The target was a bacterial SnoaL-like polyketide cyclase, or possibly one domain of it. Its binding site was a largely nonpolar surface formed by proline-rich loops and a stretch of helix.

Target sequence: MTTSTDEITTLVRRLEDAMNSRRLDLLDDILAPDFQRHCEATPDFDVRSREDFKEFLRSNTESFPDNVQTFTQVVADGDRAGIWATYEGTQSGALGPFPASGRRTRFGFGGVLRVVDGRIAELWVTWDNMTILGQLGHLPAADTAAR

The starting design, a helical minibinder of 86 residues: MRKKTEKEQEEILDEFRDAILEGLPELFKEMKKKGLAISDFFKKYKHLVKQYQRHKGAEPNEKVIERFYKKTDKNSDKYYEKIEKQ

Structure prediction before any mutation:
């Protein structure tokens, strides 16, 4: 038996592939049926099942049809892992109230996942909406004095 | 980095409001037709209000946010006049 790191890394790579290939049917073998996602960046969007997550991903692809997510770090300990990821895409559709900008975003985000019975059962993630909206031209230019 | 004063926090939110109003003129024209206050947008997207404050180096302050809502609606006619010119 390989370490739990190898098992979690394999699940993360399969999740990455399913999302980037738009093969959401593959999630049936990757995510638990009662998958829970917690995201401070989207507090109004509850994901309380695998099917809810597919709907979230479809909505996200409507905003960014060419999106690519890459998990660049996975650090496993027991049934959990810390993750770091990058997201990039072109806003060709509306994002909430913000109309399509035609501009590209690239940002990093982090989180923790929990595995149960060989499937990802829970995910905590967040990102910085101000970075995204700034890159898309929906906010004033970055305030360099605050850095 | 020193903490922002309430005045500075108000200025941060004034910047945010101006950017949102400038970037979403058709949304606010529709909201006006439906009888919604401009502050209703910012109440619905309060997490963005708070995130913008943090982005500018300020800790969200509920008293400042409540004053921001009131100031936004007090000046509603001025903001809509500007939007209608777009």
């Amino acid at each position: 038996m390989t370490t739990s790191t190898d098992e979690i890394t394999t699940l993360v790579r399969r999740l990455e592939d399913a999302m980037n290939s738009r093969r959401l049917d593959l999630l049936d073998d990757i995510l638990a049926p009662d998958f829970q996602r917690h995201c401070e960046a989207t507090p109004d969007f509850d994901v309380r099942s695998r099917e809810d997550f597919k709907e979230f991903l479809r909505s996200n692809t409507e905003s960014f049809p060419d999106n690519v997510q890459t998990f660049t770090q996975v650090v496993a300990d027991g049934d959990r892992a810390g993750i770091w990821a990058t997201y990039e895409g072109t806003q060709s559709g509306a994002l909430g109230p913000f109309p399509a900008s035609g501009r590209r975003t690239r940002f990093g985000f982090g989180g923790v996942l929990r595995v149960v019975d060989g499937r990802i059962a829970e995910l905590w993630v967040t990102w910085d909406n101000m970075t995204i909206l700034g890159q898309l031209g929906h906010l004033p230019a970055a305030d360099t004095a605050a850095r | 980095m020193r903490k922002k004063t309430e005045k500075e926090q108000e200025e941060i939110l004034d910047e945010f409001r101006d950017a949102i109003l400038e970037g979403l003129p058709e949304l606010f024209k529709e909201m006006k037709k439906k009888g919604l206050a401009i502050s209703d947008f910012f109440k619905k997207y309060k997490h963005l209000v708070k995130q913008y404050q943090r982005h500018k180096g300020a800790e969200p302050n509920e008293k400042v946010i409540e004053r921001f809502y009131k100031k936004t609606d007090k000046n509603s006619d001025k903001y809509y006049e500007k939007i209608e010119k777009q």

On the target, one loop presented Pro97, Phe98 and Pro99, the helix supplied Asn129, Met130 and Leu133, and another loop carried His138, Leu139 and Pro140. All structures here, and every gain, loss or tie, were computed rather than measured. Each design was made from the best one so far, called the parent, and substitutions always refer to binder residues.

The first design combined Leu24Glu, Tyr45Glu and Gln51Pro. In the binder's loops, Leu24 lay against the target's Pro97, Phe98 and Pro99, and Tyr45 against Pro97. Gln51, in helix 4, hydrogen-bonded to the target's Asn129 and touched Met130. The design ranked far lower than the parent and had no reliable bound arrangement. Charges beside a nonpolar loop or a proline within a helix could each have been responsible.

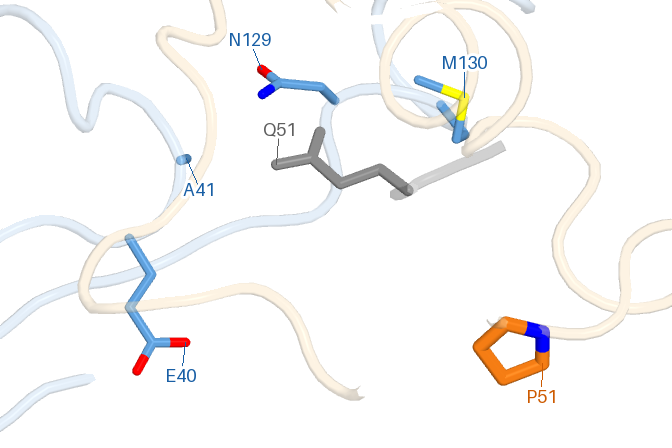
Gln51Pro overlaid on the parent's pose, with the old side chain gray, the new one orange, and target residues Glu40, Ala41, Asn129 and Met130 blue. Each close-up shows one of several predicted models, with close polar atoms joined by dashes; the text goes by what most predictions agree on, which may be fewer bonds.

Leu24Asn changed only the leucine that rested on the target's Pro97 to Pro99 loop. Predicted affinity was much lower, and the binder could not be placed with confidence. Asparagine is close to leucine in size but polar, so the loss suggested that this spot depended on hydrophobic packing.

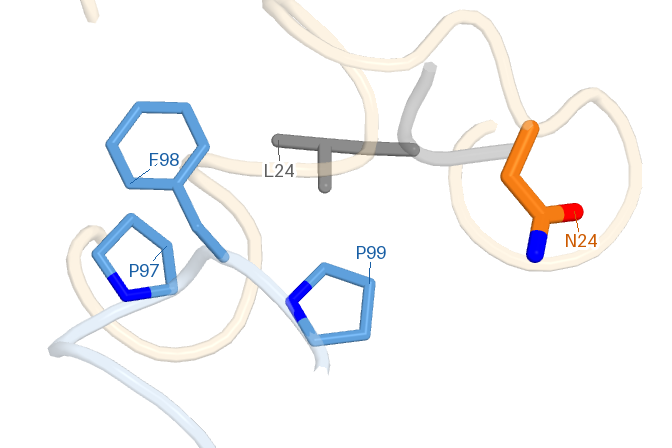
Leu24Asn overlaid on the parent's pose, beside target residues Pro97, Phe98 and Pro99.

Gly23Thr added a side chain in helix 1, where the glycine only grazed the target's Pro99. This design scored about level with the parent and was not kept. The threonine reached the target's His138, but an added contact evidently did not guarantee a net benefit.

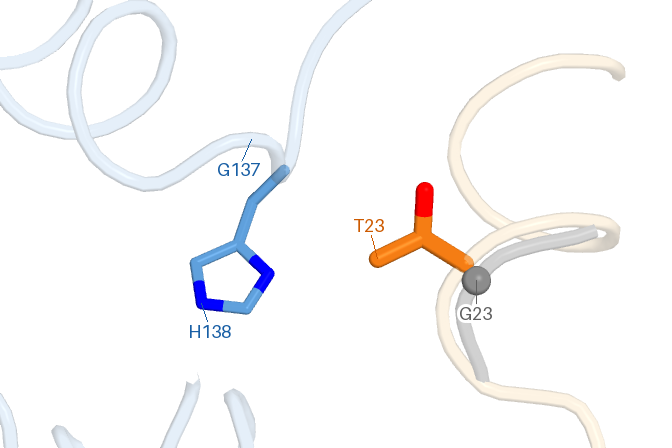
Gly23Thr with target residues Gly137 and His138.

Phe16Val, Ala19Pro and Leu27Tyr came together. In helix 1, Phe16 touched the target's Leu139 and Ala19 its Pro140, while Leu27 in helix 2 met its Pro97. The result was a much poorer predicted binder. Val16 and Pro19 both sat against Pro140, and Tyr27 stayed on Pro97. Losing the aromatic contact with Leu139 or straining helix 1 with proline may have hurt, though the effects could not be separated.

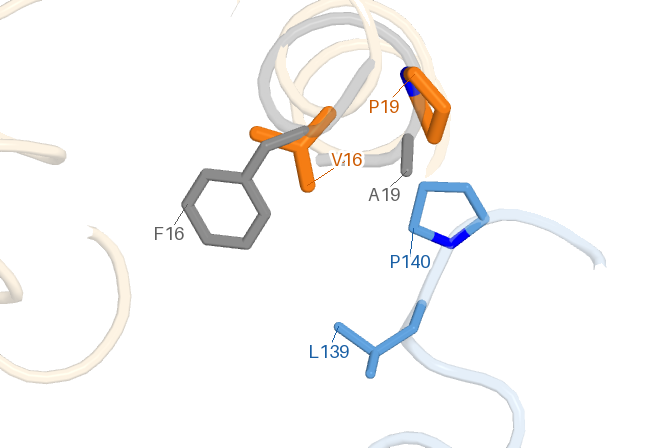
Ala19Pro and Phe16Val with target residues Leu139 and Pro140.

The next design carried Phe16His, Leu48Tyr and Gln51Asp. Phe16 had rested on the target's Leu139 and Gln51 on its Asn129 and Met130, while Leu48 in helix 4 nestled among its Phe98, Asn129, Met130 and Leu133. The design scored far below the parent. His16 made no lasting contact, Tyr48 kept the leucine's neighbors, and Asp51 retained the hydrogen bond to Asn129. The lost Leu139 contact and crowding by the larger tyrosine were both plausible causes.

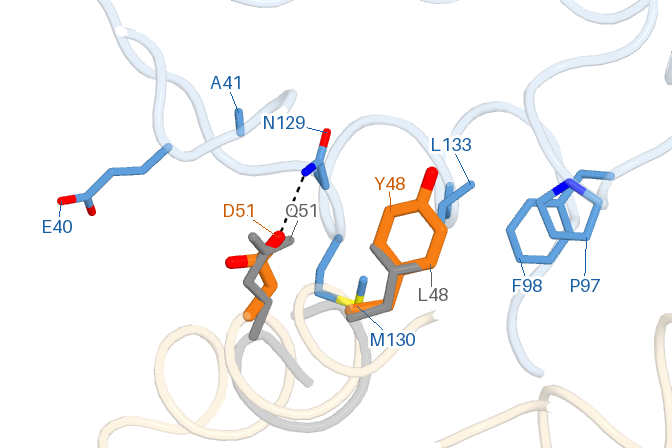
Leu48Tyr and Gln51Asp amid target residues including Phe98, Asn129, Met130 and Leu133.

Ala19Met, Phe41Leu and Gln51Met replaced the alanine on the target's Pro140, a helix 3 phenylalanine on its Pro97, and the glutamine bonded to its Asn129. Predicted affinity fell far below the parent's, and no dependable complex emerged. Methionine cannot reproduce glutamine's hydrogen bonding, but extra bulk at position 19 or the missing ring at 41 might have mattered as much.

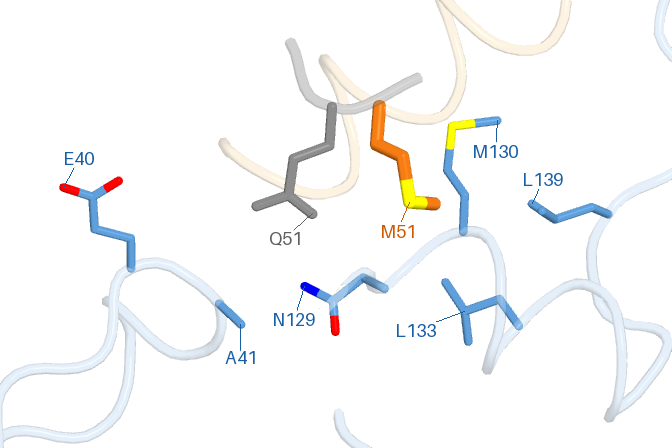
Gln51Met with target residues including Asn129, Met130 and Leu133.

His55Tyr altered a helix 4 residue that leaned on the target's Met130. The design ranked higher and became the parent. Tyr55 kept the Met130 contact, and the binder's Tyr52 gained one with the target's Pro140. Aromatic rings pair well with methionine, and the larger ring probably covered it better while settling the helix against the target.

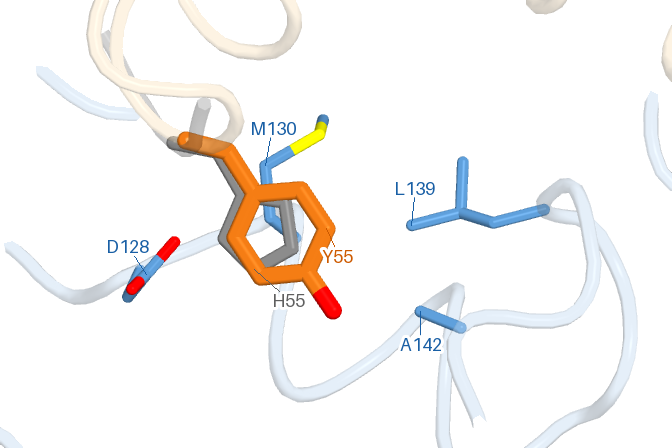
His55Tyr with target residues Asp128, Met130, Leu139 and Ala142.

With Tyr55 in place, Leu24Tyr, Leu27Phe and Tyr45Leu changed residues gathered around the target's Pro97, with Leu24 also touching its Phe98 and Pro99. This was a far poorer predicted binder, with no trustworthy placement on the target. The new side chains were all largely hydrophobic, which suggested that shape mattered around this loop as well.

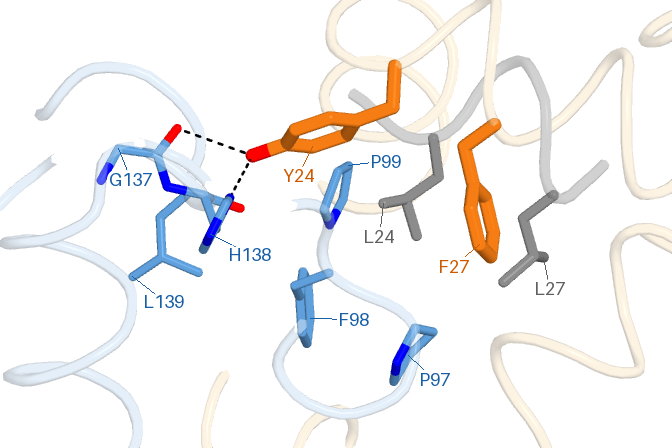
Leu24Tyr and Leu27Phe with target residues including Pro97, Phe98, Pro99 and His138.

Tyr69Leu lay in helix 5, where the tyrosine had no persistent contact with the target. The design scored below the parent. The leucine made none either, so the contacts did not explain the loss, though an effect on the binder's own fold was possible.

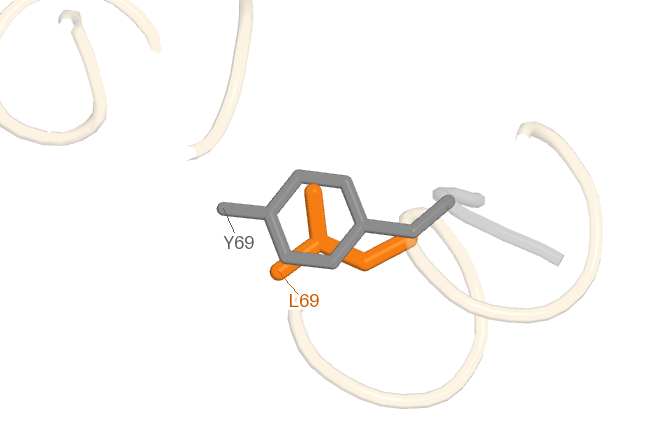
Tyr69Leu, with no target residue near enough to be drawn.

Gln53Met changed a helix 4 residue that did not steadily engage the target. Predicted affinity was lower. Met53 also stayed clear, but its neighbors shifted: Leu48 traded the target's Leu133 for Met130, Tyr55 reached its Ala142, and Tyr52 lost its Leu139 and Pro140. The substitution may have acted indirectly, by changing how the helix sat.

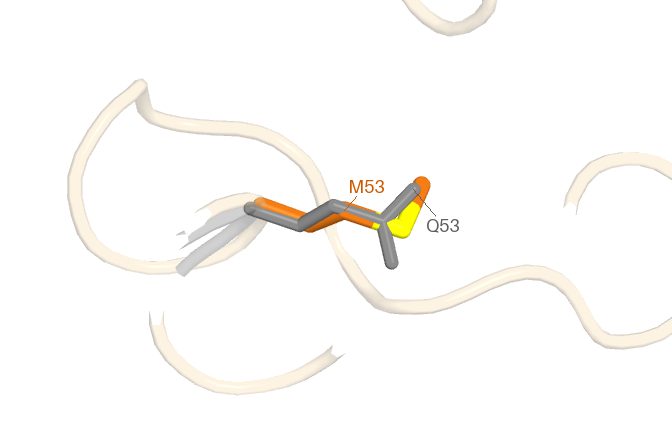
Gln53Met, with no target residue within drawing range.

Leu24Ile, Phe41Tyr and Tyr52Thr were tried together. Leu24 and Phe41 met the target's Pro97 loop, and Tyr52 in helix 4 spanned its Met130, Leu139 and Pro140. The design ranked much lower, and its binding mode was uncertain. Threonine was probably too short to stand in for Tyr52, although the more conservative changes could also have spoiled a close fit.

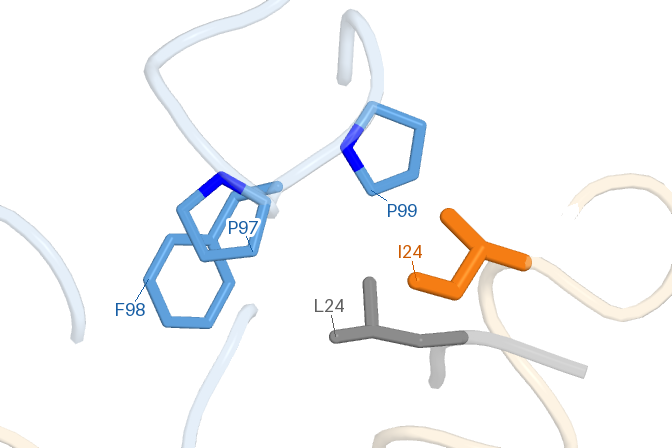
Leu24Ile with target residues Pro97, Phe98 and Pro99.

Leu24Phe, Phe41Leu and Tyr45Ile exchanged aromatic and aliphatic side chains at positions that all touched the target's Pro97. The combination scored far below the parent and yielded no convincing complex. A likely reading was that rings and branched chains were not interchangeable around this proline, though no single substitution could be blamed.

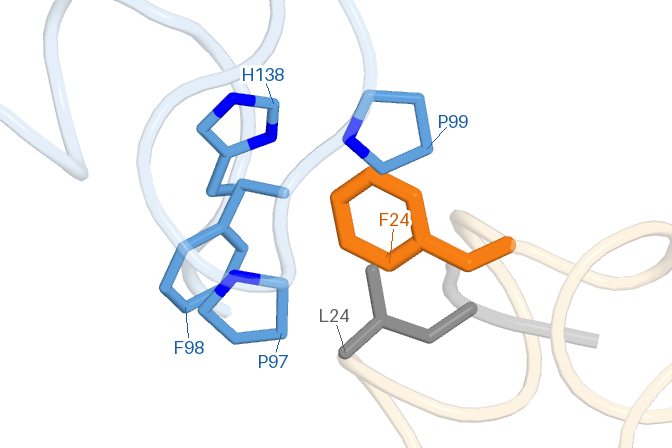
Leu24Phe with target residues Pro97, Phe98, Pro99 and His138.

Tyr55Glu put an acidic side chain in place of the ring on the target's Met130. Predicted affinity was far lower. Glu55 still touched Met130 but lay close to the target's Asp128, where like charges probably repelled. Elsewhere, Leu27 came off the target's Pro97, and Tyr52 off its Leu139 and Pro140.

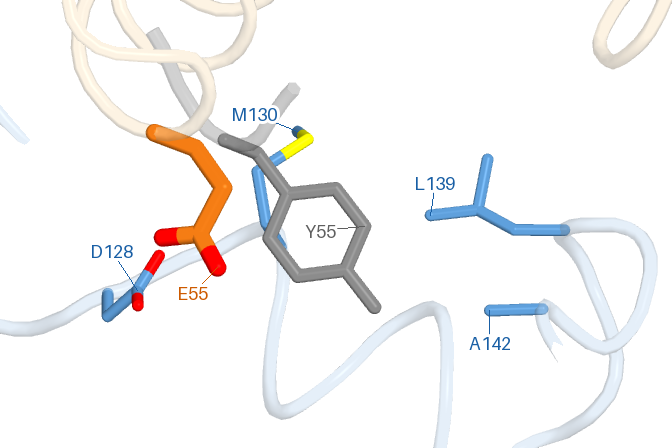
Tyr55Glu with target residues Asp128, Met130, Leu139 and Ala142.

Another design joined Leu24Gln, Gln51Leu and Tyr52Asn. In the parent, Leu24 covered the target's Pro97 loop, Gln51 bonded to its Asn129, and Tyr52 lay across its Met130, Leu139 and Pro140. The design was a much poorer predicted binder and had no well-defined position on the target. Polar groups had replaced packing side chains while a nonpolar one had replaced a hydrogen-bonding partner, and any of these mismatches could have contributed.

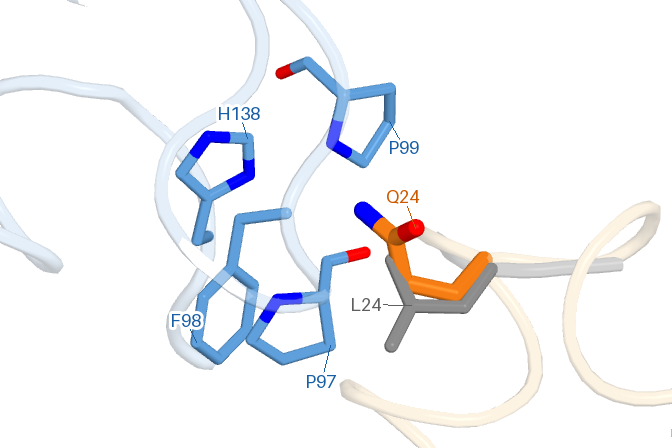
Leu24Gln overlaid on the parent's pose, beside target residues Pro97, Phe98, Pro99 and His138.

Ile20His replaced the helix 1 isoleucine that pressed on the target's Phe98. It ranked lower than the parent. His20 still met Phe98, but Phe16 lost the target's Leu139 and Leu24 lost its Pro97. The flatter, more polar histidine seemed to unsettle the surrounding hydrophobic cluster.

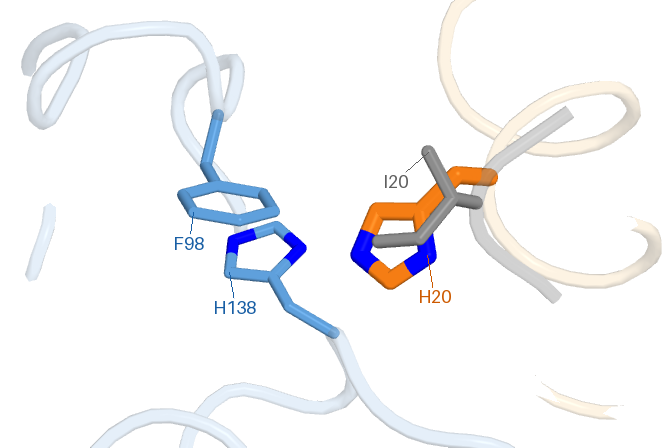
Ile20His with target residues Phe98 and His138.

Leu27Glu, Gln51Asp and Gln53Met were then combined. Leu27 had touched the target's Pro97, Gln51 had engaged its Asn129 and Met130, and Gln53 had no regular partner on it. The design scored above the parent and took its place. Glu27 still lay on Pro97, Asp51 kept both the hydrogen bond and the Met130 contact, and Met53 remained off the interface, so the contacts did not explain the gain. Gln53Met alone had ranked lower, and Gln51Asp had belonged to a much poorer design. The improvement could therefore be credited only to the set.

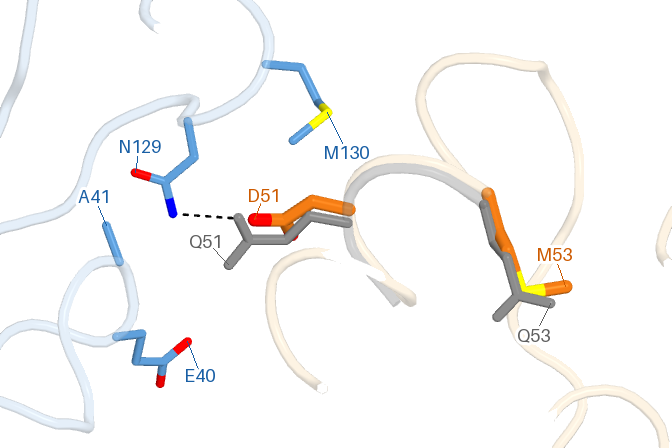
Gln51Asp and Gln53Met with target residues Glu40, Ala41, Asn129 and Met130.

On this new parent, Leu48Ser shortened the side chain lodged among the target's Phe98, Asn129 and Leu133. The design ranked far lower, with no reliable bound structure. A small polar serine presumably left empty the mostly hydrophobic space that leucine had filled.

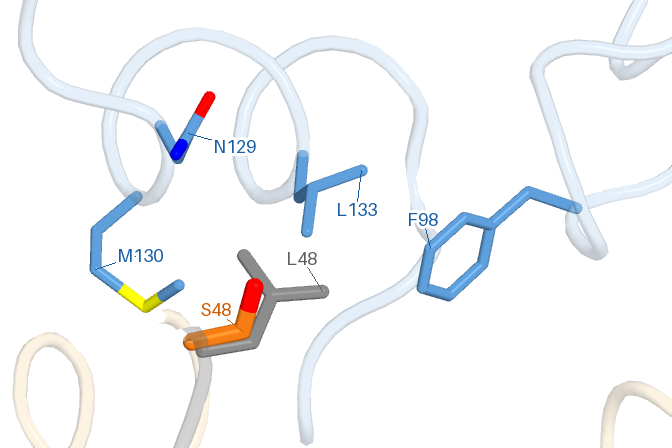
Leu48Ser overlaid on the parent's pose, beside target residues Phe98, Asn129, Met130 and Leu133.

The best design overall carried Leu27Glu, Gln51Asp, Gln53Met and His55Tyr. It ranked higher than the starting design, and its interface was predicted with confidence.

Its sequence: MRKKTEKEQEEILDEFRDAILEGLPEEFKEMKKKGLAISDFFKKYKHLVKDYMRYKGAEPNEKVIERFYKKTDKNSDKYYEKIEKQ

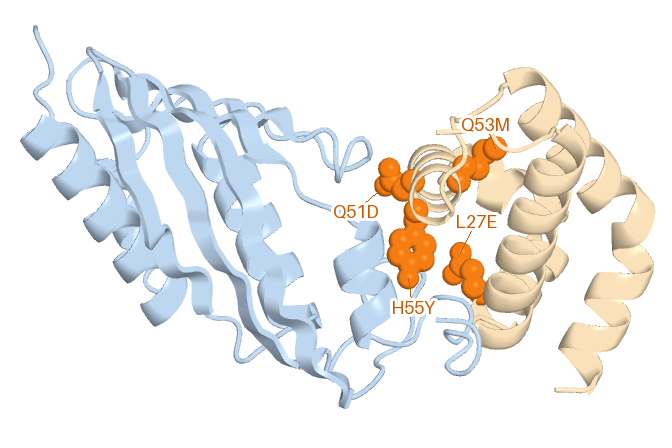
The whole final complex, with the target pale blue, the binder pale orange, and side chains that differ from the start as orange spheres.

The predictions favored a binder that enclosed the target's Pro97 to Pro99 loop in closely fitted hydrophobic side chains. Leucine at binder position 24 was the clearest preference: asparagine alone caused a large loss, and every combination that replaced it fared similarly. Isoleucine at 20 suited the target's Phe98 better than histidine did. Phe41 and Tyr45 supplied rings against Pro97, although they were changed only in combinations, while position 27 accepted glutamate in the best design.

Along helix 4, the predictions favored leucine at 48 between the target's Phe98 and Leu133, a hydrogen-bonding aspartate or glutamine at 51 for its Asn129, and tyrosine at 55 on its Met130. Tyr52 bridged the target's Met130 and Pro140, with the binder's Glu15 and Ala19 also on Pro140 and His47 on the target's Pro43. The changes to avoid were polar replacements at 20, 24 and 48, negative charge at 55 near the target's Asp128 and, less certainly, prolines within the contacting helices. Positions off the interface, such as 53 and 69, also called for care, since substitutions there could lower predicted affinity.